# A nanobody against a Fusarium glutathione transferase

The starting design was a nanobody (VHH) that sat across several helices and an adjoining loop of its target, a glutathione transferase from Fusarium. All structures here were predicted, and every binding outcome was inferred from them rather than measured.

Target sequence, possibly a single domain: MATFEEAASIEASYLATKSFQYGSNIIIRPLLGVPSLDKETMEDIWNGLSNDLKAIDEILSTRKYLAGPDFTLADVWSMPWVFTLIDLKGGPDGLFSDLPHLKRWWDKVSVRPAWQEASKLMHEALEAVKENAGKSAQGD

Starting nanobody: EVQLQASGGGLVQAGGSLRLSCAASRSVSSFHALGWYRQAPGKQRELVASIIKFEGPEYPDSVKGRFAISRDNAENTVYLQMNSLKPEDTAVYYCNTLGTFGRQFWGQGTQVTVSS

Co-folded model of the target and the binder:
């Protein structure tokens, strides 16, 4: 148990942390009334995240799934973050333009029935959070 | 469902200090954000302190340097240390958490009254 958690946390730590920081400025900070980060800081966060995505894409050039030949919890835990980044970048083309192996991986894992059910709930939740953030910003 | 219980309010002289506590029914380390808000009579609720996951504490200019938010993961408690209190800080104070999928949970308020 501890060894699995340690191995899985390395990938979750890099992708999840930077994805959260990127999405937080767009969605969470306005919702809570916290001032947005400046443009330079956001660009640095995105550049770091983009580099991590490129590294993951290279890993997937020789692997079917993130941890090897089989679908594992490493894929499961990464899928919500990739889904969120697709949304924040305006669609798959916005995210995957130079990430062909990550796109192939996503096309493979995102058609799984359990994910398709979960993604409907995630989409509804993301839209609700954006709607509430807009209301808070308008003061109405 | 998350339950939050805020406490520690009361009457204090200007220049004094108070420490508010907010006990949570679930681990505070699992929330995407933790915060304290206040609402004075006839005014809108306003943020006075926040911790967003993977980020440090943040404060509006009106309380920066005087208020400090912190958390104790072992006790599932969020704190607001309020120093150099002013009559303008008089309000009902609420703790808040942001969970997954954007759900916000609010505690009962605790009254803080700062007399001159």
């Amino acid at each position: 148990m501890a060894t699995f958690e340690e191995a899985a946390s390395i990938e979750a730590s890099y992708l999840a942390t930077k994805s959260f920081q990127y999405g937080s400025n767009i969605i969470i900070r306005p919702l809570l009334g916290v001032p947005s980060l400046d443009k330079e800081t956001m660009e640095d966060i995105w550049n770091g995240l983009s580099n991590d995505l490129k590294a993951i894409d290279e890993i997937l050039s020789t692997r079917k799934y993130l941890a090897g030949p089989d679908f594992t919890l490493a894929d499961v835990w990464s899928m919500p973050w990739v889904f969120t980044l697709i949304d924040l970048k305006g669609g798959p083309d916005g995210l995957f333009s130079d990430l062909p192996h990550l796109k192939r991986w996503w096309d493979k894992v995102s058609v799984r029935p359990a994910w398709q059910e979960a993604s409907k709930l995630m989409h509804e939740a993301l839209e609700a959070v954006k709607e509430n953030a807009g209301k808070s910003a308008q003061g109405d | 469902e998350v339950q939050l219980q805020a406490s520690g309010g009361g009457l204090v002289q200007a220049g004094g200090s108070l420490r508010l506590s907010c006990a949570a029914s679930r681990s505070v380390s699992s929330f995407h954000a933790l915060g304290w808000y206040r609402q004075a009579p006839g005014k809108q609720r306003e943020l006075v302190a926040s911790i967003i996951k993977f980020e440090g504490p943040e404060y509006p200019d009106s309380v920066k340097g005087r208020f400090a938010i912190s958390r104790d993961n072992a006790e599932n408690t969020v704190y607001l240390q309020m120093n150099s209190l002013k009559p303008e800080d008089t309000a009902v104070y609420y703790c808040n958490t942001l969970g997954t999928f954007g759900r916000q949970f609010w505690g009962q308020g605790t009254q803080v009254t700062v007399s001159s």

Numbering runs sequentially along each chain and follows no antibody scheme. In the binder's CDR2 loop, Ile52 lay among target Phe20, Ile28, Arg29 and Val34, while binder Glu55 and Glu58 formed salt bridges with that arginine. Binder His32 of CDR1 joined Lys53 and Phe54 of CDR2 around target Phe20. From CDR3, Leu98 met target Ile28, and Phe101 reached target Met122 and Ala125. Framework Tyr37 hydrogen-bonded to the backbone of target Leu32, and framework Leu47 touched target Val34.

Each candidate was made by mutating the best binder so far, called the reference, and was compared with it. Mutations were carried forward only when a candidate became the new reference.

## CDR2 and the surface around target Phe20

The first candidate was p.Ser50Trp/p.Ile52Leu/p.Glu55Phe/p.Asn96Gly. It altered the binder's central Ile52 and salt-bridging Glu55, along with Ser50 and Asn96, which had grazed target Val34 and Leu32, respectively. It scored far below the reference and could not be placed reliably on the target. Phenylalanine cannot form a salt bridge, and tryptophan needs much more room than serine, so either change may have contributed.

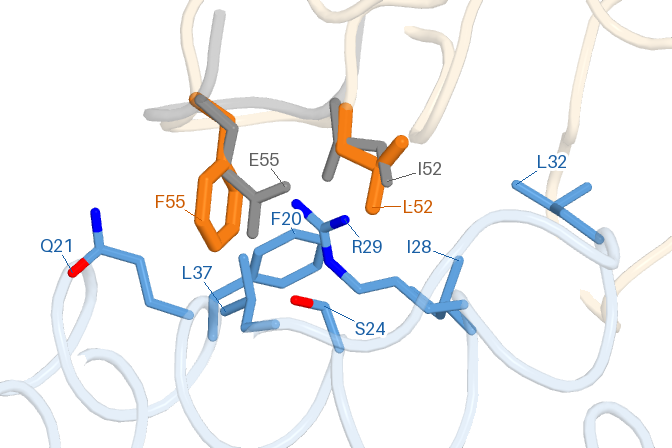
Binder mutations p.Ile52Leu/p.Glu55Phe, with old side chains in gray, new ones in orange and target residues, including Phe20, Ile28 and Arg29, in blue. These views use one predicted model apiece and draw its polar contacts as dashes; only those that persist from model to model count as bonds in the text.

In p.Lys53Trp/p.Phe54Asn, both original residues had rested against target Phe20, and the phenylalanine had also met target Thr17. The predicted effect was strongly negative, with no dependable binding mode. Exchanging an aromatic ring for a small polar amide may have uncovered nonpolar surface, although the bulky tryptophan beside it could also have been responsible.

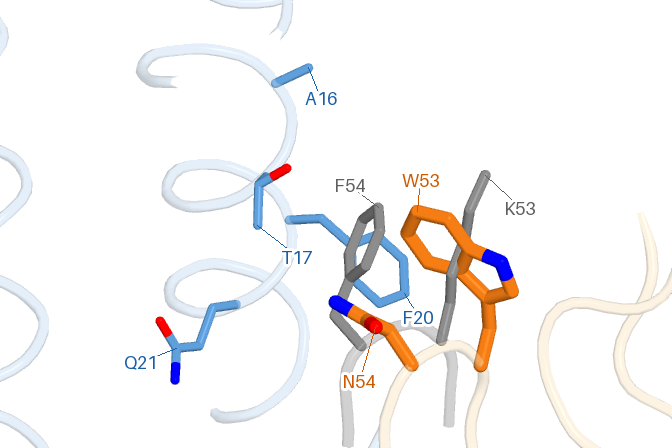
Mutations p.Lys53Trp/p.Phe54Asn beside target Thr17 and Phe20.

The pair p.Phe54Trp/p.Phe101Ala enlarged the ring on target Thr17 and Phe20 and removed the one on target Met122 and Ala125. It scored about level with the reference and was not kept. Binder Trp54 added a contact with target Ala16, whereas binder Ala101 only brushed target Ala125 and Ala128. A gain may have offset a loss, or neither mutation mattered much.

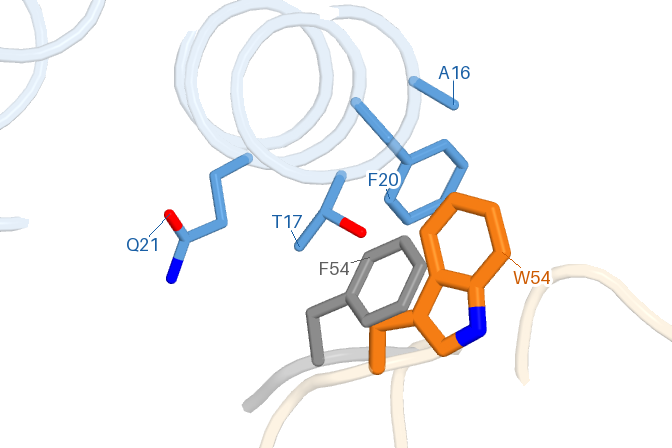
Mutation p.Phe54Trp beside target Ala16, Thr17 and Phe20.

Next, p.His32Phe/p.Ile52Tyr changed two binder residues that shared target Phe20, the isoleucine also reaching target Ile28, Arg29 and Val34. This was predicted to weaken binding greatly, and the nanobody's position became uncertain. A rigid tyrosine ring may have been too large for the space that isoleucine had occupied.

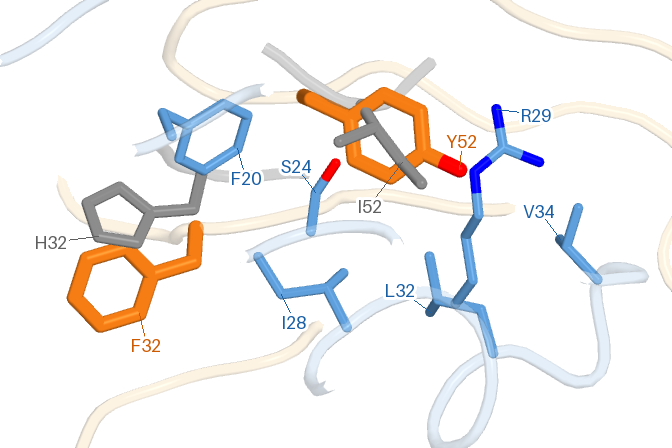
Mutations p.His32Phe/p.Ile52Tyr with target Phe20, Ile28 and Arg29.

The candidate p.Ser50Glu/p.Ile52Thr/p.Phe54Gly/p.Leu98Ile replaced the serine near target Val34, the central isoleucine, the ring on target Thr17 and Phe20, and the leucine on target Ile28. It was computed to be highly unfavorable and gave no trustworthy complex. Threonine and glycine both offer less nonpolar surface than the residues they replaced, which plausibly mattered on this hydrophobic patch.

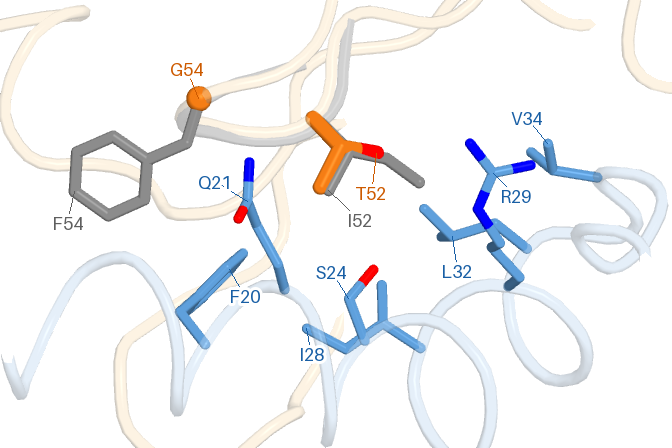
Mutations p.Ile52Thr/p.Phe54Gly, laid onto the reference pose, near target Phe20 and Ile28.

With p.His32Phe/p.Ser50Arg/p.Ile52Asp/p.Glu55Gln, the changes fell on the histidine at target Phe20, the serine near target Val34, the central isoleucine and a glutamate paired with target Arg29. The candidate scored far below the reference, and its contacts could not be assigned. Burying aspartate among hydrocarbon side chains is generally costly, and glutamine lacks the charge for a salt bridge, so both were possible causes.

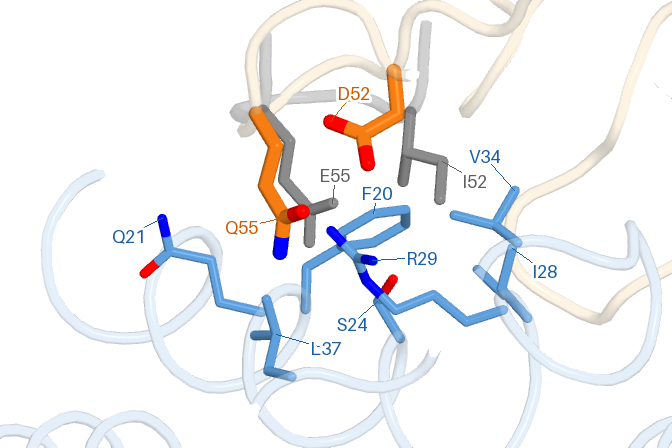
Mutations p.Ile52Asp/p.Glu55Gln, laid onto the reference pose, near target Ile28 and Arg29.

The mutations p.Ile52Asn/p.Glu58Trp replaced two partners of target Arg29, one lying against it and the other pairing with its charge. They were expected to hurt binding, and the docking was again unreliable. Asparagine is close to isoleucine in size, but its amide needs hydrogen-bond partners that this site may not have offered. The loss of the glutamate could also have played a part.

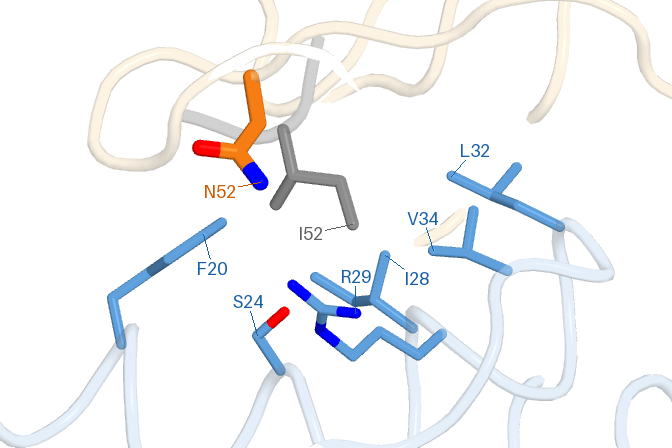
Mutation p.Ile52Asn, superimposed on the reference pose, among target Phe20, Ile28, Arg29 and Val34.

In p.Ile52Lys/p.Asn96Tyr, the central isoleucine changed together with a CDR3 asparagine that had lightly touched target Leu32. The predicted effect was strongly negative, and no credible pose emerged. In the original orientation, lysine would have brought a positive charge into a largely nonpolar site beside target Arg29, probably a poor match.

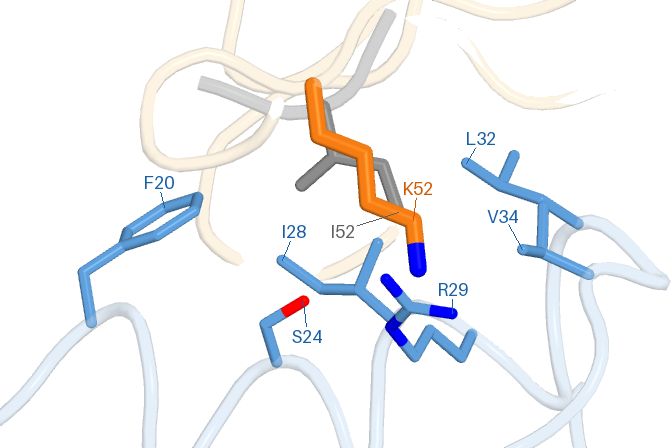
Mutation p.Ile52Lys, superimposed on the reference pose, near target Ile28, Arg29 and Leu32.

## CDR3 and the helices bearing target Ile28 and Met122

The candidate p.His32Asp/p.Leu98Ile/p.Thr100Pro/p.Phe101Tyr altered CDR1 and CDR3. The histidine had touched target Phe20, the leucine target Ile28, and the phenylalanine target Met122 and Ala125, while the threonine had no lasting partner. It scored above the reference and replaced it, carrying all four mutations forward.

Binder Tyr101 now lay against target Pro80, Ala118, Leu121 and Met122, and binder Ile98 spanned target Ile28, Leu31 and Leu32. Binder Asp32 stayed on target Phe20, and the proline made no steady contact, though it may have stiffened the loop. Elsewhere, binder Ala33 gained target Leu32, and binder Leu47 lost target Val34. Broader CDR3 packing was a likely explanation, but no single mutation could be credited.

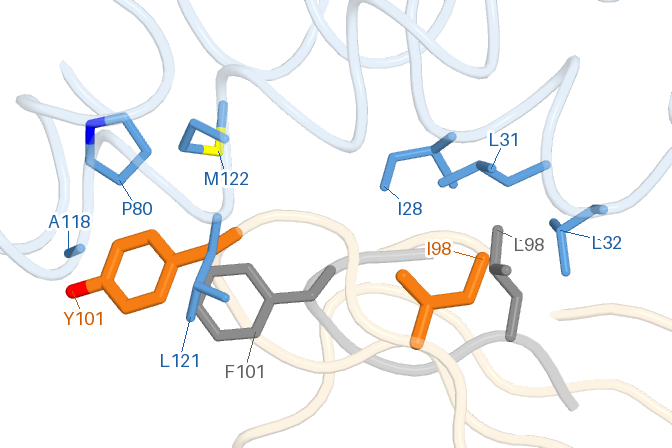
Mutations p.Leu98Ile/p.Phe101Tyr with target Leu31, Leu32, Pro80 and Met122.

Then p.Asp32Ser/p.Ile52Met/p.Ile98Gln/p.Tyr101Trp changed three of those new residues, which faced target Phe20, Leu31 and Pro80, respectively. It also replaced binder Ile52, now against target Phe20, Ile28, Arg29 and Leu32. The set was computed to be very unfavorable and left the binding mode unresolved. Polar glutamine may have suited the target's leucines poorly, and methionine or tryptophan may have had an awkward shape for its site.

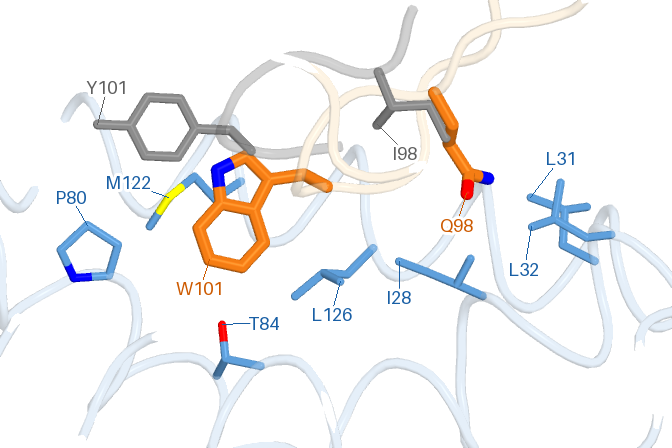
Mutations p.Ile98Gln/p.Tyr101Trp near target Leu31, Leu32, Pro80 and Met122.

The pair p.Glu58Tyr/p.Gly102Leu replaced a salt-bridge partner of target Arg29 and a CDR3 glycine that had skimmed target Leu31, Met122 and Ala125. It was predicted to strengthen binding and became the reference. Binder Leu102 reached into a hydrophobic pocket formed by target Ile27, Ile28, Trp81, Met122 and Leu126, while binder Tyr58 settled on target Val34 and Pro35. Binder Ile52 lost touch with target Arg29, as did binder Tyr101 with target Leu121. Newly buried nonpolar surface at either or both sites probably outweighed these losses and the missing salt bridge.

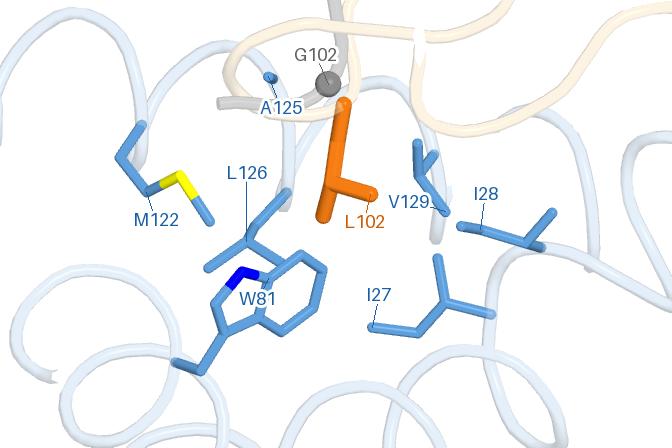
Mutation p.Gly102Leu among target Ile27, Ile28, Trp81, Met122 and Leu126.

## The polar patch at target Asn25 and Arg29

In p.Lys53Arg/p.Glu55Lys, the original lysine had leaned on target Phe20, and the glutamate had supplied the remaining salt bridge to target Arg29. The predicted effect was positive, and both mutations entered the reference. Binder Arg53 kept the contact with target Phe20, while binder Lys55 hydrogen-bonded to target Asn25. Arginine's flat, charged end can interact well with an aromatic ring, so either that or the new hydrogen bond might explain the gain.

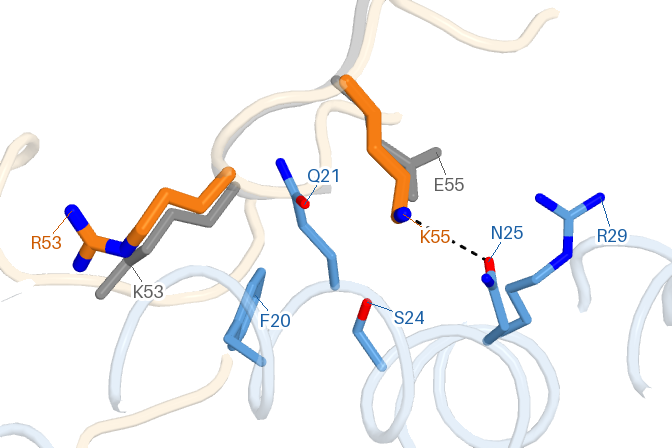
Mutations p.Lys53Arg/p.Glu55Lys with target Phe20, Asn25 and Arg29.

## The pocket at target Trp81 and its surroundings

The candidate p.Lys55Glu/p.Tyr58Asn/p.Gly99Ala/p.Leu102Phe changed the lysine bonded to target Asn25, the tyrosine on target Val34 and Pro35, a glycine without stable contacts, and the pocket leucine. It scored far below the reference. Binder Glu55 recovered its salt bridge to target Arg29, but binder Asn58 only grazed target Val34. Binder Phe102 stayed in the pocket without target Ile28, which binder Ile98 picked up, and the alanine found no partner. Framework Tyr37 also lost its packing against target Leu32. Thinner coverage of the target loop or a poorer pocket fit may have been responsible.

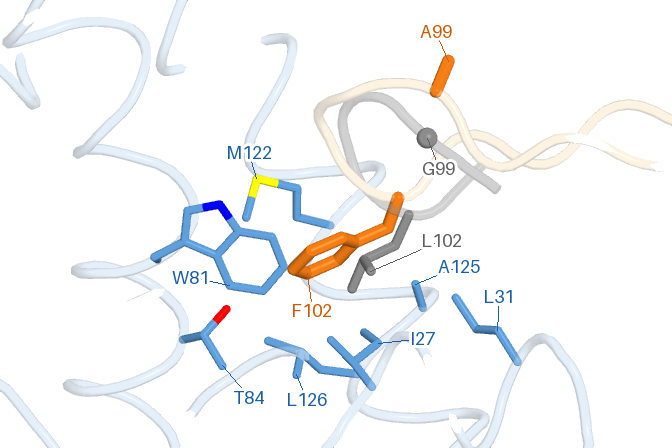
Mutations p.Gly99Ala/p.Leu102Phe near target Ile27, Leu31, Trp81 and Met122.

The mutations p.Ser50Thr/p.Tyr101Leu replaced a serine loosely adjoining target Leu32 and Val34 and the tyrosine on target Pro80, Ala118, Leu121 and Met122. They were computed to be unfavorable. Binder Thr50 pressed against target Leu32, and binder Leu101 kept the tyrosine's partners, but binder Leu102 lost target Leu126. The contacts explained little, although the tyrosine may have helped seat its neighbor.

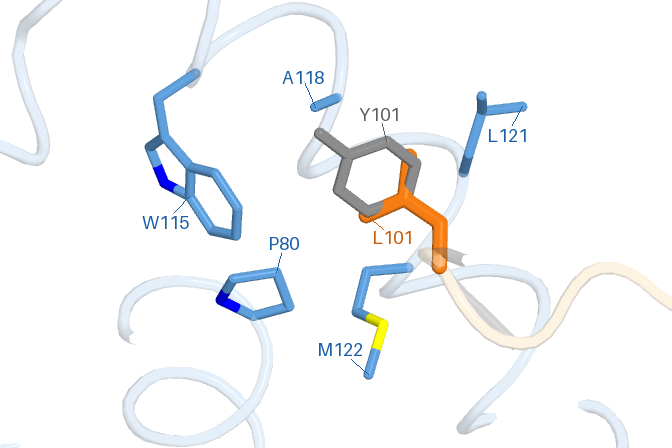
Mutation p.Tyr101Leu with target Pro80, Ala118, Leu121 and Met122.

In p.Asp32Phe/p.Ile98Val/p.Tyr101Phe/p.Leu102Arg, the aspartate had touched target Phe20 and Ile28, and the isoleucine target Leu31 and Leu32. The tyrosine had lain by target Pro80, next to the pocket leucine. The candidate was predicted to weaken binding sharply. Binder Phe32 kept only target Phe20, binder Val98 only target Leu31, and binder Arg102 only target Ile27. Binder Phe101 shifted to target Met122 and Ala125, and binder Gln104 gained target Leu31. A charged side chain probably suited the pocket badly, though packing had thinned at every mutated site.

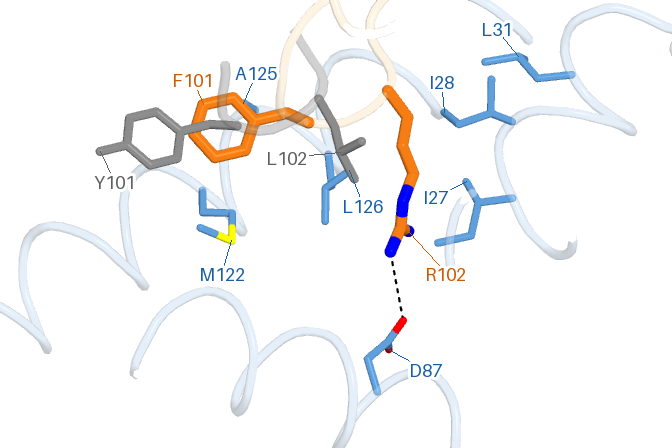
Mutations p.Tyr101Phe/p.Leu102Arg near target Ile27, Met122 and Ala125.

## CDR1, CDR2 and the edges of the interface

The pair p.Asp32Ala/p.Lys55Trp changed the aspartate on target Phe20 and Ile28 and the lysine bonded to target Asn25. It was expected to hurt binding severely. Binder Ala32 retained only target Phe20, while binder Ile98 gained target Ile28. Binder Trp55 touched target Gln21, Asn25 and Ile45 and hydrogen-bonded to target Ser24. These added contacts did not account for the result; perhaps the lost charges mattered, or the large ring suited this mostly polar patch poorly.

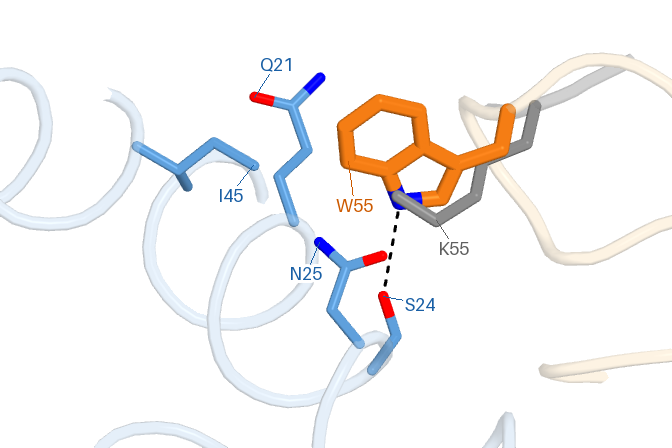
Mutation p.Lys55Trp with target Gln21, Ser24, Asn25 and Ile45.

With p.Ile52Val/p.Tyr58Ser, two side chains shrank: the isoleucine on target Phe20, Ile28 and Leu32, and the tyrosine on target Val34 and Pro35. The candidate scored below the reference. Binder Val52 no longer reached target Leu32, and binder Ser58 had no lasting contact, although binder Ile98 gained target Ile28. The smaller residues probably left hydrophobic surface uncovered.

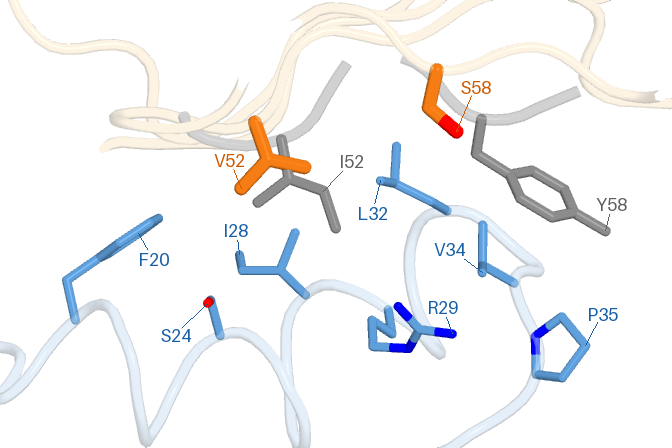
Mutations p.Ile52Val/p.Tyr58Ser with target Phe20, Ile28, Leu32, Val34 and Pro35.

The candidate p.Leu34Arg/p.Arg103Leu changed a CDR1 leucine at the fringe of target Leu32 and a CDR3 arginine at the fringe of target Leu121. The predicted effect was negative. Neither new residue engaged the target steadily, and binder Leu102 lost target Leu126. The cause may have been indirect, since that CDR1 position usually points into a nanobody's core, where a charge is hard to accommodate.

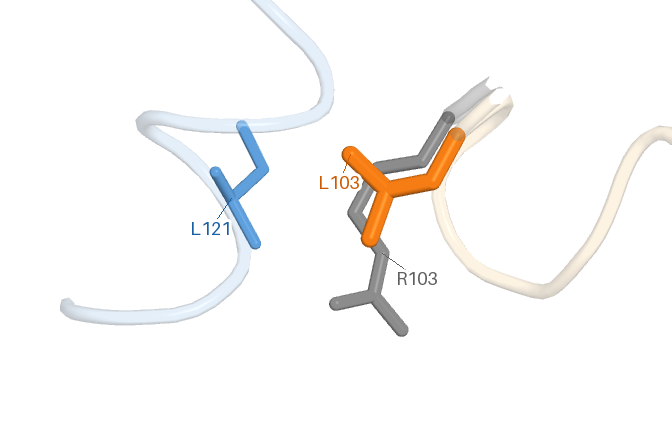
Mutation p.Arg103Leu beside target Leu121.

## The whole interface

The best design was the reference established by p.Lys53Arg/p.Glu55Lys. It scored far above the starting nanobody, had a confidently predicted interface, and carried p.His32Asp/p.Lys53Arg/p.Glu55Lys/p.Glu58Tyr/p.Leu98Ile/p.Thr100Pro/p.Phe101Tyr/p.Gly102Leu.

Final nanobody: EVQLQASGGGLVQAGGSLRLSCAASRSVSSFDALGWYRQAPGKQRELVASIIRFKGPYYPDSVKGRFAISRDNAENTVYLQMNSLKPEDTAVYYCNTIGPYLRQFWGQGTQVTVSS

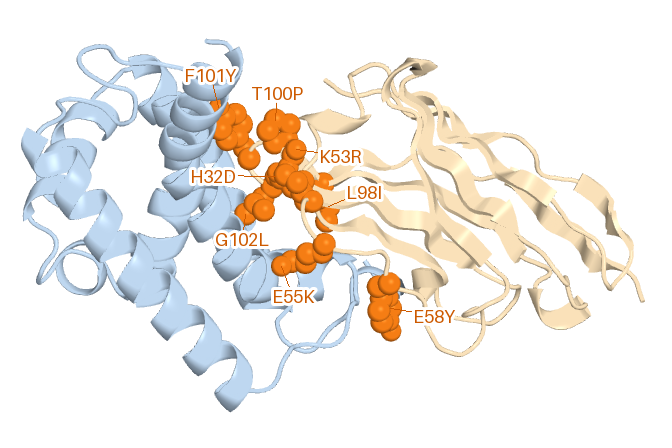
The final complex, with the target in pale blue, the binder in pale orange and the side chains that differ from the start as orange spheres.

The predictions favored broad, well-fitted coverage of the target's nonpolar surface, although mutations always came in groups and each positional preference remained an inference. In CDR3, that meant isoleucine at 98 against target Leu31 and Leu32, tyrosine at 101 between target Pro80 and Met122, and leucine at 102 in the pocket by target Trp81, accompanied by proline at 100. In CDR2, it meant isoleucine at 52 against target Phe20, Ile28 and Leu32, and tyrosine at 58 over target Val34 and Pro35. Binder Asp32, Arg53 and an aromatic residue at 54 surrounded target Phe20, while binder Lys55 and Tyr37 supplied hydrogen bonds.

The predictions disfavored every combination that replaced binder Ile52, as well as those with small or polar substitutes for the rings at binder positions 54 and 58, an aromatic residue at 55, or arginine or phenylalanine at 102. They did not require salt bridges to target Arg29, and they favored side chains matched to each site in shape and polarity over added bulk alone.